# Redesigning a Two-Helix Minibinder Against L-Tyrosine 3-Hydroxylase

The target is L-tyrosine 3-hydroxylase from Actinomycetes.

Target sequence: MGEARTSVLAPAAEQWDYGDFPYGLEPLVIPPCGYGVVATVQPADLLAVYEVERASIDAEPARDGVKPSSSDALYWFRWITGHQVTFLLWHLMGAHVKAIAAGRSADEATLTSLESYTHGYSTMLGYSGSCPVEVYQTLIRPRLYLQHRGFSGLWAADFAPLRRLLRGHEQPWMTGPAGARLAAAIATNLSAHEALADRLVSGGKSLLQERAPDTVVRPSARTTALFDNLFVTLRAPVDRDTVIAQLFRRLRAVRLDLVTNRLDPAGSDEDWTFDVLRRVVASALTDRERLPS

Starting binder: MTQEEENALISEMNEQKIIRYEFLLEVLEQVIKGVPEIDPDDDPGFPDYDPEQQQQLDQESEDYLKRLQRMKNKAKRLIKFLKEEQKQL

Predicted complex (target, then binder):
């Protein structure tokens, strides 16, 4: 009986190329960024389906999750899911940056949301890249290279609107104590990038902290499609609340993973990670209530 | 919880999964249709490619389409399975 439903997920565990994590996450669907136009209209009942999962966000994971079948399965799940959370955070941040550019005030609530999402991004760098160097070299890097020799984080469509902000360029709207906290969160994020690169990439650049070497393939519709495909991500016009629901579904999976499998090197980083994930949820709910969808 | 109550919860969960997977299937069908219309020569990024890079991208495009087809086929299998399970609840 439980095995029959596990069998749907477990033979549906011909996994969505995530590993064998118990949630069996389906591909991420986020809005287009000028590429990959899809005419499909989001069904009216789609958000209600995702709201069931939102109701479970505040529940503490009470039971042990399923242990992964292998070390490779665990770290591949973390690589893919951590990136998908990052894309969702970038999308939500991008909506704020775009609204500010269009004249919306950068009030304290907006700056606090950007701060929370930036910390979320920083924790996902640690989560995605929690693998041992050997796993990065033998599992992750070869799969990126098979997609393209020049595979680059610059191909991440949702990062482009945030490039100036997240590379530490101060913005005229980042003022007051909330602006200062956002600036500090961005500085922390830049340090997290450097730490990850130093650990995983001997003498080189991390894929999360891409540089533009002479041979880098410039971003295009095709490179975006390859990037999205690796990260099990599709582009279609879903509304912001559906984006938030998919974020919550993934954050729950991350929480279950951390409770079950721990983050290495563990303890104190986990407490911070859980706190940040709660802040991200709170900010997303605040934005949903305050802002037109 | 009674068997009837449990079956009702399972039925609701399956309906929710079916809605998600049917939307996903529609998205995949549209994305797959778009792949043949992406001409590497018309891509703004392709002017920087040499012929060897172009040949590699052509092969990766085929792998990309194969991966999309596998996702589509998986969505179809899941929907079919869930609908058959619904008939028995």
């Amino acid at each position: 009986m439980g095995e029959a439903r596990t069998s749907v997920l477990a033979p549906a565990a011909e996994q969505w190329d995530y590993g064998d994590f118990p949630y069996g996450l389906e591909p991420l669907v986020i809005p287009p960024c000028g590429y990959g136009v899809v005419a499909t209209v989001q069904p009216a009942d789609l958000l209600a389906v995702y709201e069931v999962e939102r109701a479970s966000i505040d529940a503490e994971p009470a039971r042990d999750g399923v242990k992964p079948s292998s070390s490779d399965a665990l770290y591949w799940f973390r690589w893919i899911t951590g990136h998908q959370v990052t894309f969702l955070l970038w999308h939500l941040m991008g909506a704020h940056v775009k609204a500010i550019a269009a004249g919306r005030s950068a009030d304290e609530a907006t700056l606090t949301s950007l701060e929370s999402y930036t910390h979320g991004y920083s924790t996902m760098l640690g989560y995605s890249g929690s693998c041992p160097v050997e796993v990065y070299q033998t599992l992750i890097r070869p799969r990126l290279y098979l997609q393209h020799r020049g595979f680059s984080g610059l191909w991440a469509a949702d990062f482009a609107p945030l490039r100036r902000l997240l590379r530490g360029h101060e913005q005229p709207w980042m003022t007051g104590p909330a602006g200062a906290r956002l600036a500090a969160a961005i500085a922390t994020n830049l340090s997290a990038h450097e730490a990850l690169a130093d650990r995983l990439v001997s003498g080189g650049k991390s894929l999360l902290q891409e540089r533009a070497p002479d041979t880098v393939v410039r971003p295009s519709a095709r490179t975006t499609a390859l990037f999205d495909n690796l990260f099990v991500t599709l582009r279609a016009p879903v509304d912001r609340d559906t984006v938030i629901a998919q974020l919550f579904r993934r954050l729950r999976a991350v929480r279950l993973d951390l409770v079950t499998n721990r983050l290495d090197p563990a303890g104190s980083d986990e407490d911070w990670t859980f706190d940040v994930l709660r802040r991200v949820v709170a900010s997303a709910l605040t934005d949903r209530e305050r802002l037109p969808s | 919880m009674t068997q009837e109550e449990e079956n009702a919860l399972i039925s609701e969960m399956n309906e929710q999964k079916i809605i998600r997977y049917e939307f996903l299937l529609e998205v995949l069908e549209q994305v797959i249709k778009g792949v043949p219309e992406i001409d590497p020569d018309d891509d703004p990024g392709f002017p920087d490619y040499d012929p060897e890079q172009q040949q590699q991208l052509d092969q990766e495009s085929e792998d990309y389409l194969k991966r999309l087809q596998r996702m589509k086929n998986k969505a179809k299998r899941l929907i079919k399975f869930l609908k058959e399970e619904q008939k028995q609840l």

Every structure here, and every gain, loss or null result, is a computed estimate rather than a measurement.

## Tyrosine 64 to phenylalanine, methionine 71 to glutamate

This variant changed tyrosine 64 to phenylalanine and methionine 71 to glutamate, both on the binder's second helix. The modelled interface deteriorated sharply, so the starting design remained the current lead. There, Tyr64 packed on the target's Ala225 and Asn229, and Met71 on its Trp16. The variant could not be placed reliably, so it has no new contacts to compare. A charged glutamate probably suits the aromatic face of Trp16 poorly, but the two swaps cannot be separated.

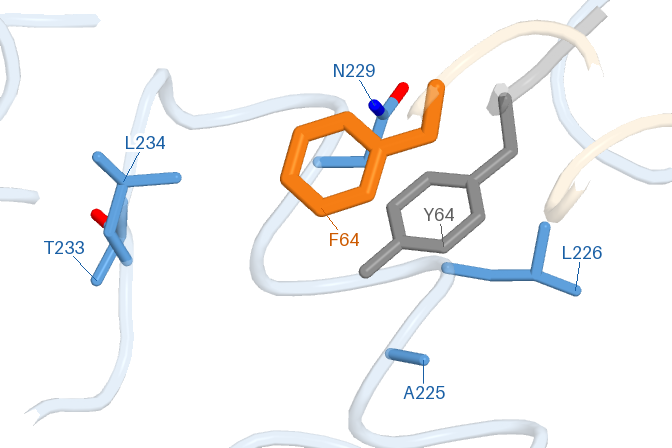
Tyrosine 64 to phenylalanine, with the old side chain in gray, the new one in orange and the target's Ala225, Leu226, Asn229, Thr233 and Leu234 in blue. Dashes in these pictures mark polar contacts in a single prediction; the discussion ignores those that don't recur across predictions.

## Valine 27 to isoleucine, arginine 67 to valine

Here valine 27, on helix 1, became isoleucine, and arginine 67, on helix 2, became valine. The variant scored far below the current lead and was dropped. Val27 had packed on the target's Leu234 and Ala236; Ile27 met Val29 and Ala236 instead. Arg67 had hydrogen-bonded to the backbone of Asn229, whereas Val67 only packed against that residue. The pose also shifted, and binder Asp43 lost its hydrogen bond to Ser220. Valine has no polar group in its side chain to replace arginine's hydrogen bond, a likely part of the cost.

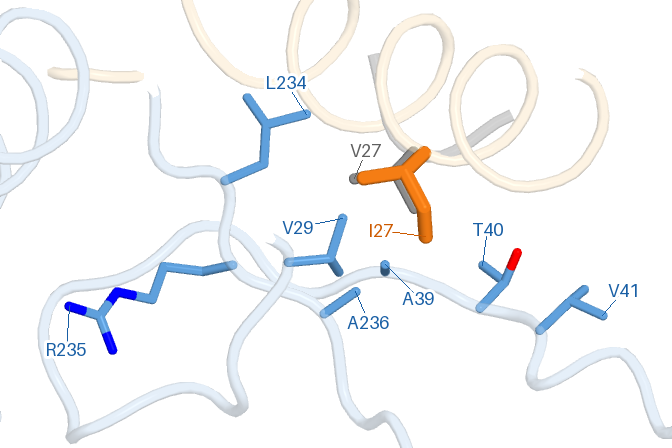
Valine 27 to isoleucine, beside the target's Val29, Ala39, Thr40, Val41, Leu234, Arg235 and Ala236.

## Glutamate 37 to alanine, lysine 74 to isoleucine

Glutamate 37, near the end of helix 1, was changed to alanine, and lysine 74, on helix 2, to isoleucine. By the model, this variant was much less likely to bind, and the lead stood. Residue 37 had no lasting target contact before or after. Lys74 had hydrogen-bonded to the backbone of the target's Gln15 and packed on Trp16; Ile74 only grazed Gln15. Elsewhere, Arg20 lost its salt bridge with Glu26, and Tyr64 its packing on Ala225. New packing by Gln16 on Ala48, Arg20 on Arg249 and Phe23 on Thr242 did not offset this. The plainest inference is that isoleucine cannot supply lysine's hydrogen bond.

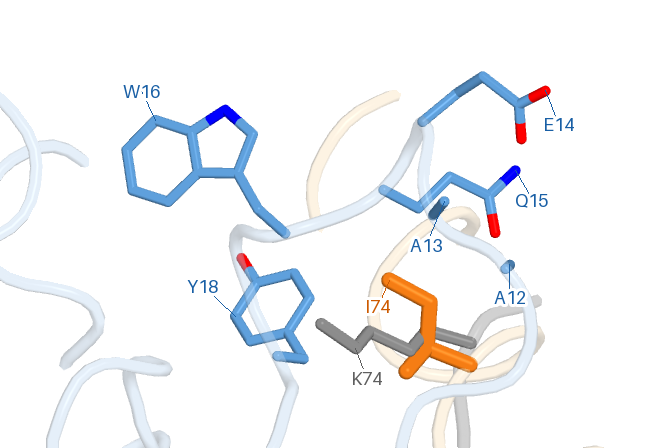
Lysine 74 to isoleucine, beside the target's Ala12, Ala13, Glu14, Gln15, Trp16 and Tyr18.

## Phenylalanine 46 to glutamate, tyrosine 64 to tryptophan, lysine 74 to isoleucine

Three swaps came together: phenylalanine 46 to glutamate in the loop, and tyrosine 64 to tryptophan and lysine 74 to isoleucine on helix 2. They were expected to reduce affinity, and the lead was kept. Residue 46 went from a faint touch on the target's Arg222 to one on Arg218. Trp64 still packed on Ala225 and Asn229. Ile74 packed on Pro11 and Trp16, but the hydrogen bond to Gln15 was gone again. In a shifted pose, Asp58 gained a salt bridge with Arg222, Val27 reached Val29 and Gln53 reached Val217, while Asp43 lost Ser220. The missing polar contacts may have outweighed the gains, though no single swap can be blamed.

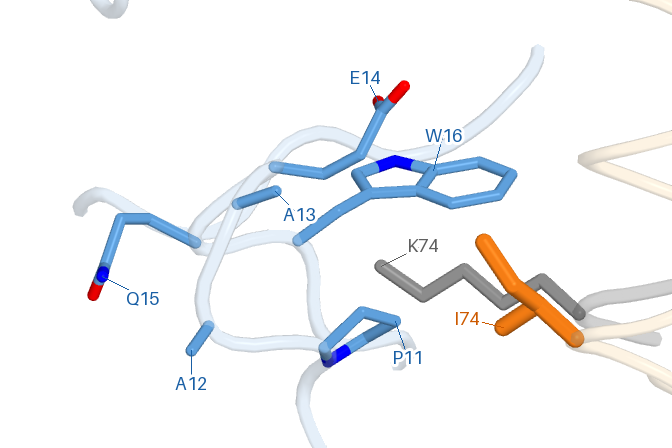
Lysine 74 to isoleucine, beside the target's Pro11, Ala12, Ala13, Glu14, Gln15 and Trp16.

## Leucine 28 to serine, tyrosine 64 to aspartate, methionine 71 to asparagine

Leucine 28 on helix 1 became serine, while tyrosine 64 and methionine 71 on helix 2 became aspartate and asparagine. The modelled interface deteriorated greatly, and the variant was discarded. In the lead, Leu28 packed on the target's Leu234, Tyr64 on Ala225 and Asn229, and Met71 on Trp16. With no dependable placement for the variant, its contacts cannot be read. All three swaps put smaller or more polar side chains where packing had been, which plausibly weakened the interface.

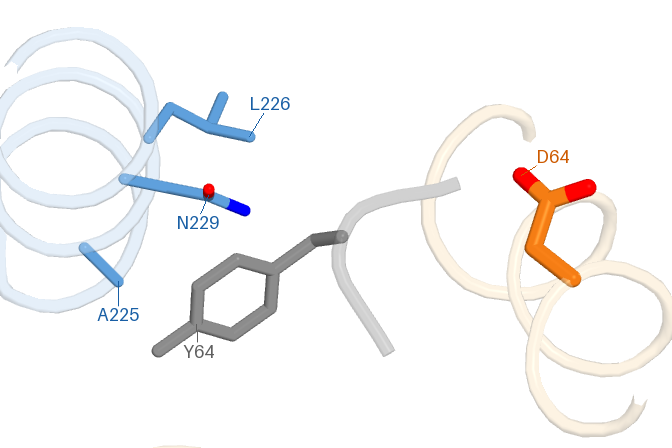
Tyrosine 64 to aspartate, with the variant laid onto the earlier design's pose beside the target's Ala225, Leu226 and Asn229.

## Phenylalanine 23 to isoleucine, leucine 24 to phenylalanine, arginine 67 to threonine

Neighbors on helix 1 changed, phenylalanine 23 to isoleucine and leucine 24 to phenylalanine, along with arginine 67 to threonine on helix 2. The variant scored far below the lead, which stayed in place. Phe23 had packed broadly on the target's Val29, Val41, Pro43, Leu46 and Val238, Leu24 on Trp16 and Pro27, and Arg67 had held the backbone of Asn229. The model settled on no trustworthy pose. Isoleucine is smaller than phenylalanine and lacks its ring, so it may fill that wide nonpolar patch less well.

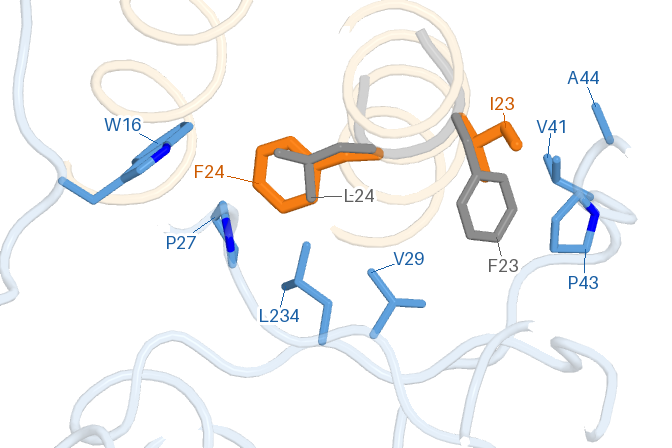
Phenylalanine 23 to isoleucine and leucine 24 to phenylalanine, beside the target's Trp16, Pro27, Val29, Val41, Pro43, Ala44 and Leu234.

## Glutamate 26 to arginine, leucine 57 to phenylalanine, leucine 68 to serine

This variant took glutamate 26 on helix 1 to arginine, and leucines 57 and 68 on helix 2 to phenylalanine and serine. It was much less likely to bind, by the model, and was not carried forward. Glu26 had no lasting target contact, and Leu68 only brushed Leu234. Leu57 packed on the target's His148 and Arg222, and its backbone hydrogen-bonded to Arg222. The variant's position was too uncertain to show what replaced these. Phenylalanine's bulk may not fit at position 57, but the other swaps leave that open.

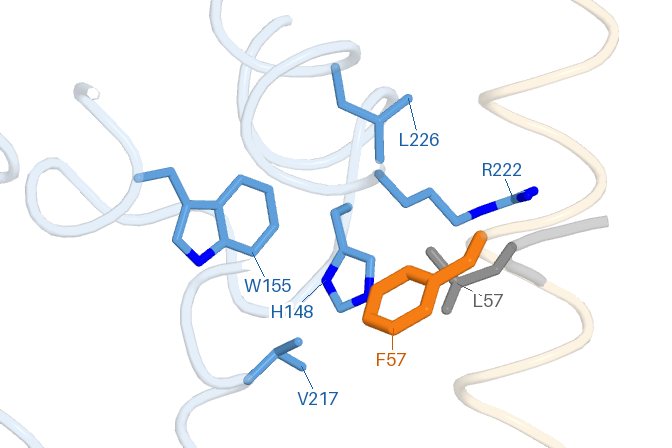
Leucine 57 to phenylalanine, with the variant laid onto the earlier design's pose beside the target's His148, Trp155, Val217, Arg222 and Leu226.

## Valine 27 to methionine, proline 40 to aspartate

Valine 27 on helix 1 was changed to methionine and proline 40 in the loop to aspartate. The variant scored below the current lead, so neither swap was kept. Met27 traded the target's Leu234 for Val29 and held on to Ala236. Asp40 turned a faint touch on Arg222 into packing and a salt bridge, as opposite charges allow. The pose shifted, however, and Asp43 lost its hydrogen bond to Ser220. A new salt bridge was evidently not enough to lift the prediction.

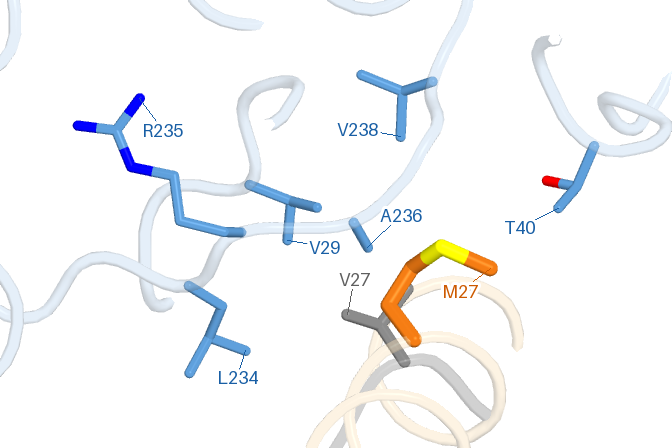
Valine 27 to methionine, beside the target's Val29, Thr40, Leu234, Arg235, Ala236 and Val238.

## Leucine 24 to phenylalanine, glutamine 53 to valine

Leucine 24 on helix 1 became phenylalanine, and glutamine 53 on helix 2 became valine. Affinity was expected to fall, and the lead was retained. Leu24 had packed on the target's Trp16 and Pro27; Phe24 kept Pro27, added Glu26 and Val29, and lost Trp16. Val53 gained only a slight touch on Val217. The pose moved, bringing Asp58 a salt bridge with Arg222 and Leu78 packing on Pro11, but costing Asp43 its bond to Ser220. The larger ring at position 24 may have disturbed the fit beside Trp16.

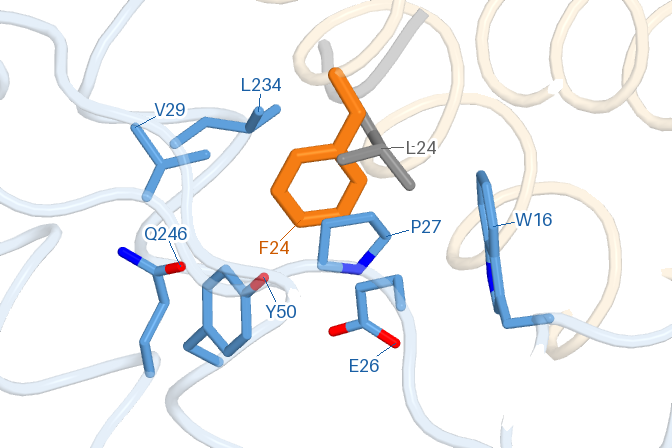
Leucine 24 to phenylalanine, beside the target's Trp16, Glu26, Pro27, Val29, Tyr50, Leu234 and Gln246.

## Glutamate 6 to valine, arginine 20 to alanine

Two charged residues on helix 1 were replaced, glutamate 6 by valine and arginine 20 by alanine. The modelled interface deteriorated severely, and the lead was unchanged. Glu6 had formed a salt bridge with the target's Arg5. Arg20 had paired with Glu26 and Glu53 and packed on Val49 and Tyr50, despite lying close to the like-charged Arg249. No reliable pose emerged for the variant. Neither valine nor alanine can form a salt bridge, which probably contributed.

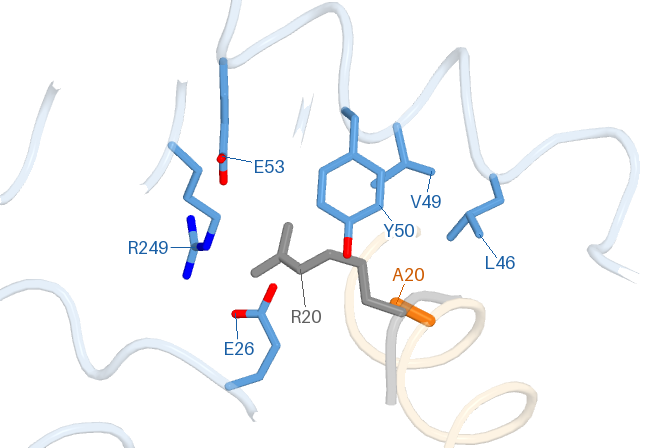
Arginine 20 to alanine, with the variant laid onto the earlier design's pose beside the target's Glu26, Leu46, Val49, Tyr50, Glu53 and Arg249.

## Valine 27 to isoleucine, glutamate 85 to alanine

Isoleucine appeared again at position 27, this time with glutamate 85 to alanine near the end of helix 2. The variant was less likely to bind, by the model, and the lead held. Ile27 kept the target's Leu234 and Ala236 and added Val29, and Gln30 gained packing on Thr40. Residue 85 had no lasting contact either way. The one recorded loss was Lys74's hydrogen bond to the backbone of Gln15. That may account for the drop, but why it vanished is unclear.

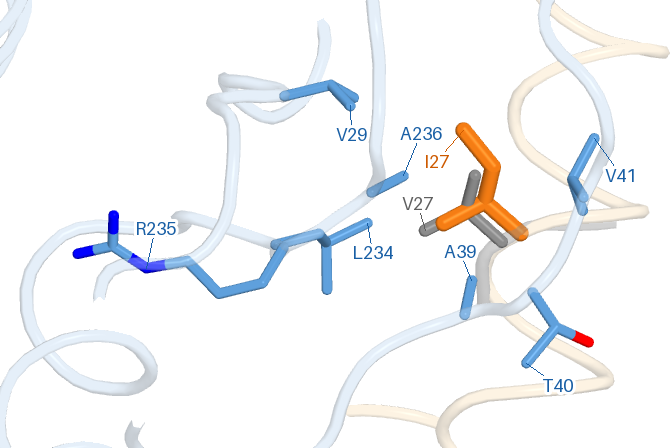
Valine 27 to isoleucine, beside the target's Val29, Ala39, Thr40, Val41, Leu234, Arg235 and Ala236.

## Aspartate 58 to asparagine, phenylalanine 81 to tyrosine

Both swaps lay on helix 2: aspartate 58 to asparagine and phenylalanine 81 to tyrosine. The modelled interface improved plainly, and this variant became the current lead. The swapped residues did little directly: Asn58 lost a faint touch on the target's Arg222, and Tyr81 gained one on Pro11. More changed in the loop, where Asp42 packed on Ser220 and hydrogen-bonded to it through its backbone, while Asp43 exchanged its hydrogen bond to Ser220 for one to His148. These contacts may have helped, but how the swaps led to them is not apparent.

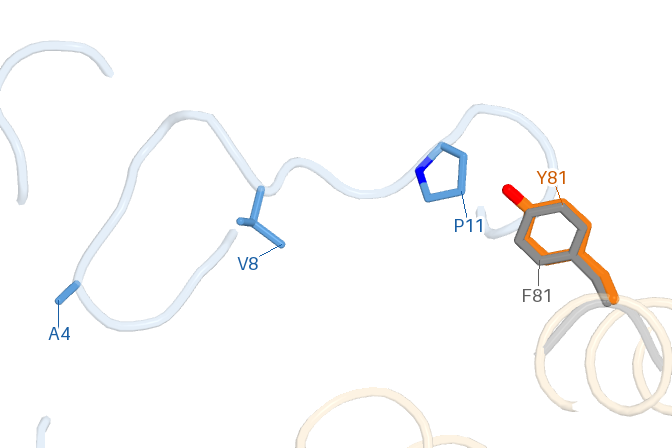
Phenylalanine 81 to tyrosine, beside the target's Ala4, Val8 and Pro11.

## Glutamine 54 to asparagine, tyrosine 64 to phenylalanine

On the new lead, glutamine 54 was changed to asparagine and tyrosine 64 to phenylalanine, both on helix 2. The variant scored far below that lead and was rejected. Phe64 still packed on the target's Ala225 and Asn229, and Asn54 merely touched Arg222. Yet the pose shifted, and Gln16, Ile19 and Arg20 all lost Val49. Val27 gained Val29, Gln53 gained Val217, and Asp48 formed a salt bridge with Arg218. Losing helix 1's packing on Val49 is the likeliest reason for the fall; the contacts at position 64 do not explain it.

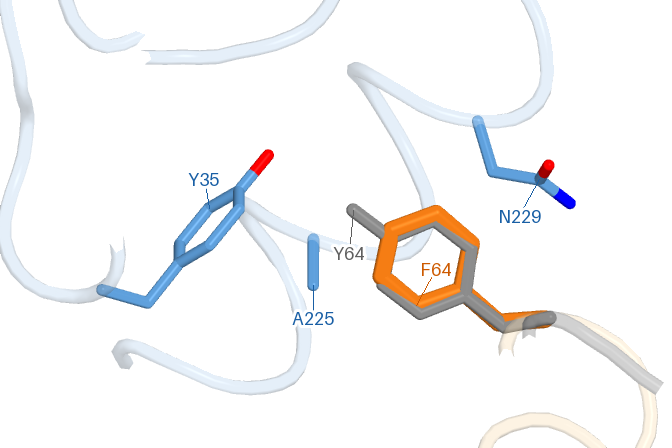
Tyrosine 64 to phenylalanine, beside the target's Tyr35, Ala225 and Asn229.

## Aspartate 42 to proline, serine 61 to leucine, aspartate 63 to asparagine

Aspartate 42 in the loop became proline, and serine 61 and aspartate 63 on helix 2 became leucine and asparagine. Together they were expected to enhance affinity by a plain margin, and the variant took over as the current lead. Pro42 gave up Asp42's contacts with the target's Ser220 for a faint touch on Arg222. Ser61 had hydrogen-bonded to Arg222; Leu61 packed on Arg222 and Leu226 instead. Residue 63 had no lasting contact in either design. Met13 gained packing on Arg5, while Asp43 lost His148 and Arg222. Leucine's larger nonpolar surface beside Leu226 may have helped, though the three swaps were not tested apart.

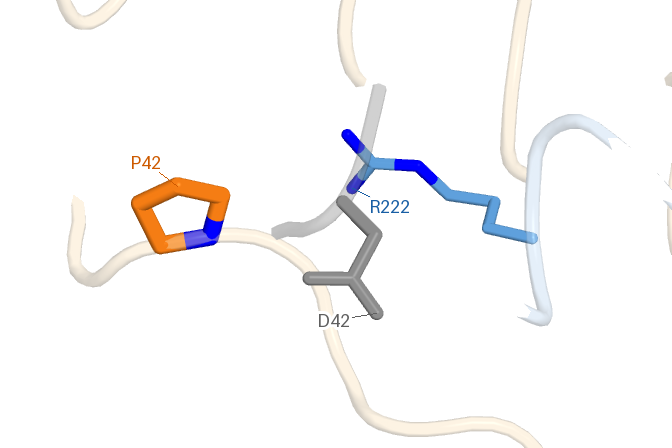
Aspartate 42 to proline, with the old binder laid onto the new pose beside the target's Arg222.

## Lysine 17 to alanine, isoleucine 38 to threonine

Lysine 17 on helix 1 was cut back to alanine, and isoleucine 38 in the loop was changed to threonine. The modelled interface deteriorated, and the lead stayed as it was. Lys17 had packed on the target's Glu14 and formed a salt bridge with it; Ala17 made no lasting contact. Ile38 had packed on Val37, Ala221 and Arg222, of which Thr38 kept only Arg222. Losing an opposite-charge pair and nonpolar packing together fits the result, but the shares are unknown.

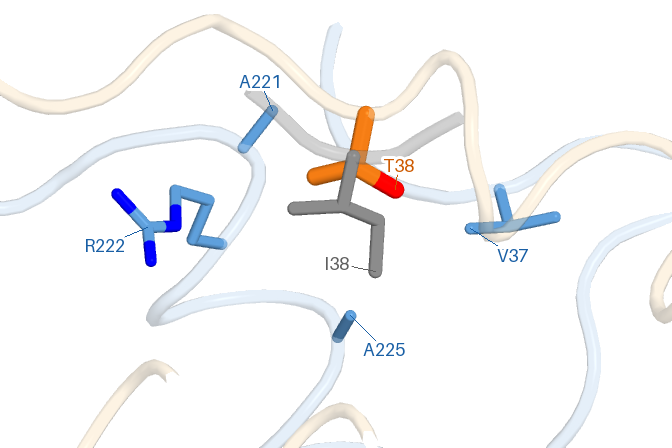
Isoleucine 38 to threonine, beside the target's Val37, Ala221, Arg222 and Ala225.

## Glutamate 12 to lysine, tyrosine 64 to phenylalanine

Glutamate 12 on helix 1 became lysine, and tyrosine 64 on helix 2 again became phenylalanine. The variant scored below the lead and was set aside. Phe64 once more kept the target's Ala225 and Asn229, while residue 12 lost a faint touch on Val52. Ile10 gained Arg5, but Gln16 lost Val52, Val27 lost Ala39 and Val31 lost Val37. This thinner packing along helix 1 may explain the decline.

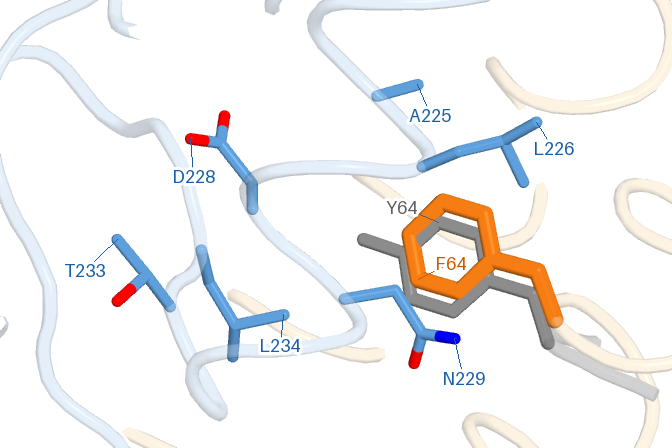
Tyrosine 64 to phenylalanine, beside the target's Ala225, Leu226, Asp228, Asn229, Thr233 and Leu234.

## The best design

The best design overall carried five swaps: aspartate 42 to proline, aspartate 58 to asparagine, serine 61 to leucine, aspartate 63 to asparagine and phenylalanine 81 to tyrosine. It scored above the start, with a confidently modelled interface.

Final binder: MTQEEENALISEMNEQKIIRYEFLLEVLEQVIKGVPEIDPDPDPGFPDYDPEQQQQLNQELENYLKRLQRMKNKAKRLIKYLKEEQKQL

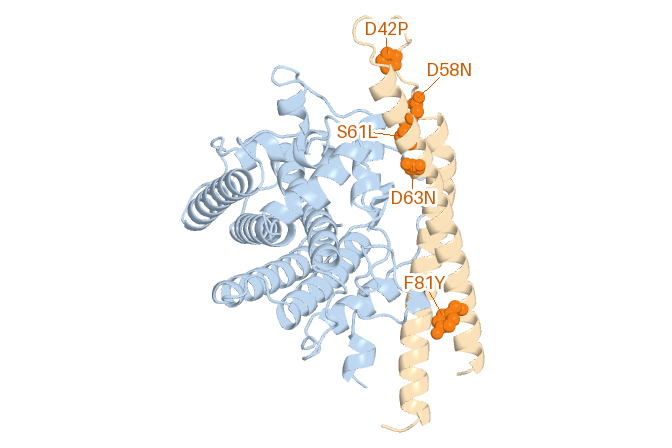
The whole final complex, with the target in pale blue, the binder in pale orange and the side chains that differ from the start as orange spheres.

## What this target wants from a binder

The predictions favor a nonpolar stripe on helix 1 facing the target's strands. Phe23 covers Val29, Val41, Leu46 and Val238, while Val27 and Leu28 meet Leu234. Every variant with a larger residue at 27 or phenylalanine at 24 scored lower, even when packing was gained, so valine and leucine look like the safer choices.

Around this stripe, charge should match charge. Arg20 pairs with the target's Glu26, and Lys17 with Glu14. Variants that removed either one fared worse, always alongside another swap.

On helix 2, Lys74 and Arg67 should keep side chains that can hydrogen-bond to the backbones of Gln15 and Asn229; no nonpolar replacement at either position held up. Met71 suits Trp16, where glutamate and asparagine both came with large losses. Tyrosine is favored at 64: phenylalanine, tryptophan and aspartate all accompanied declines, although the first two kept its contacts. Near Arg222 and Leu226, Leu57 and Leu61 offer nonpolar packing, and Ile38 adds more from the loop.

What to avoid, by these predictions, is polar or shortened side chains in the packed stripe, extra bulk at positions 24 and 27, and trading an established hydrogen bond for a new contact elsewhere. Nearly all of this evidence comes from combined swaps, so single-swap variants would be the natural next test.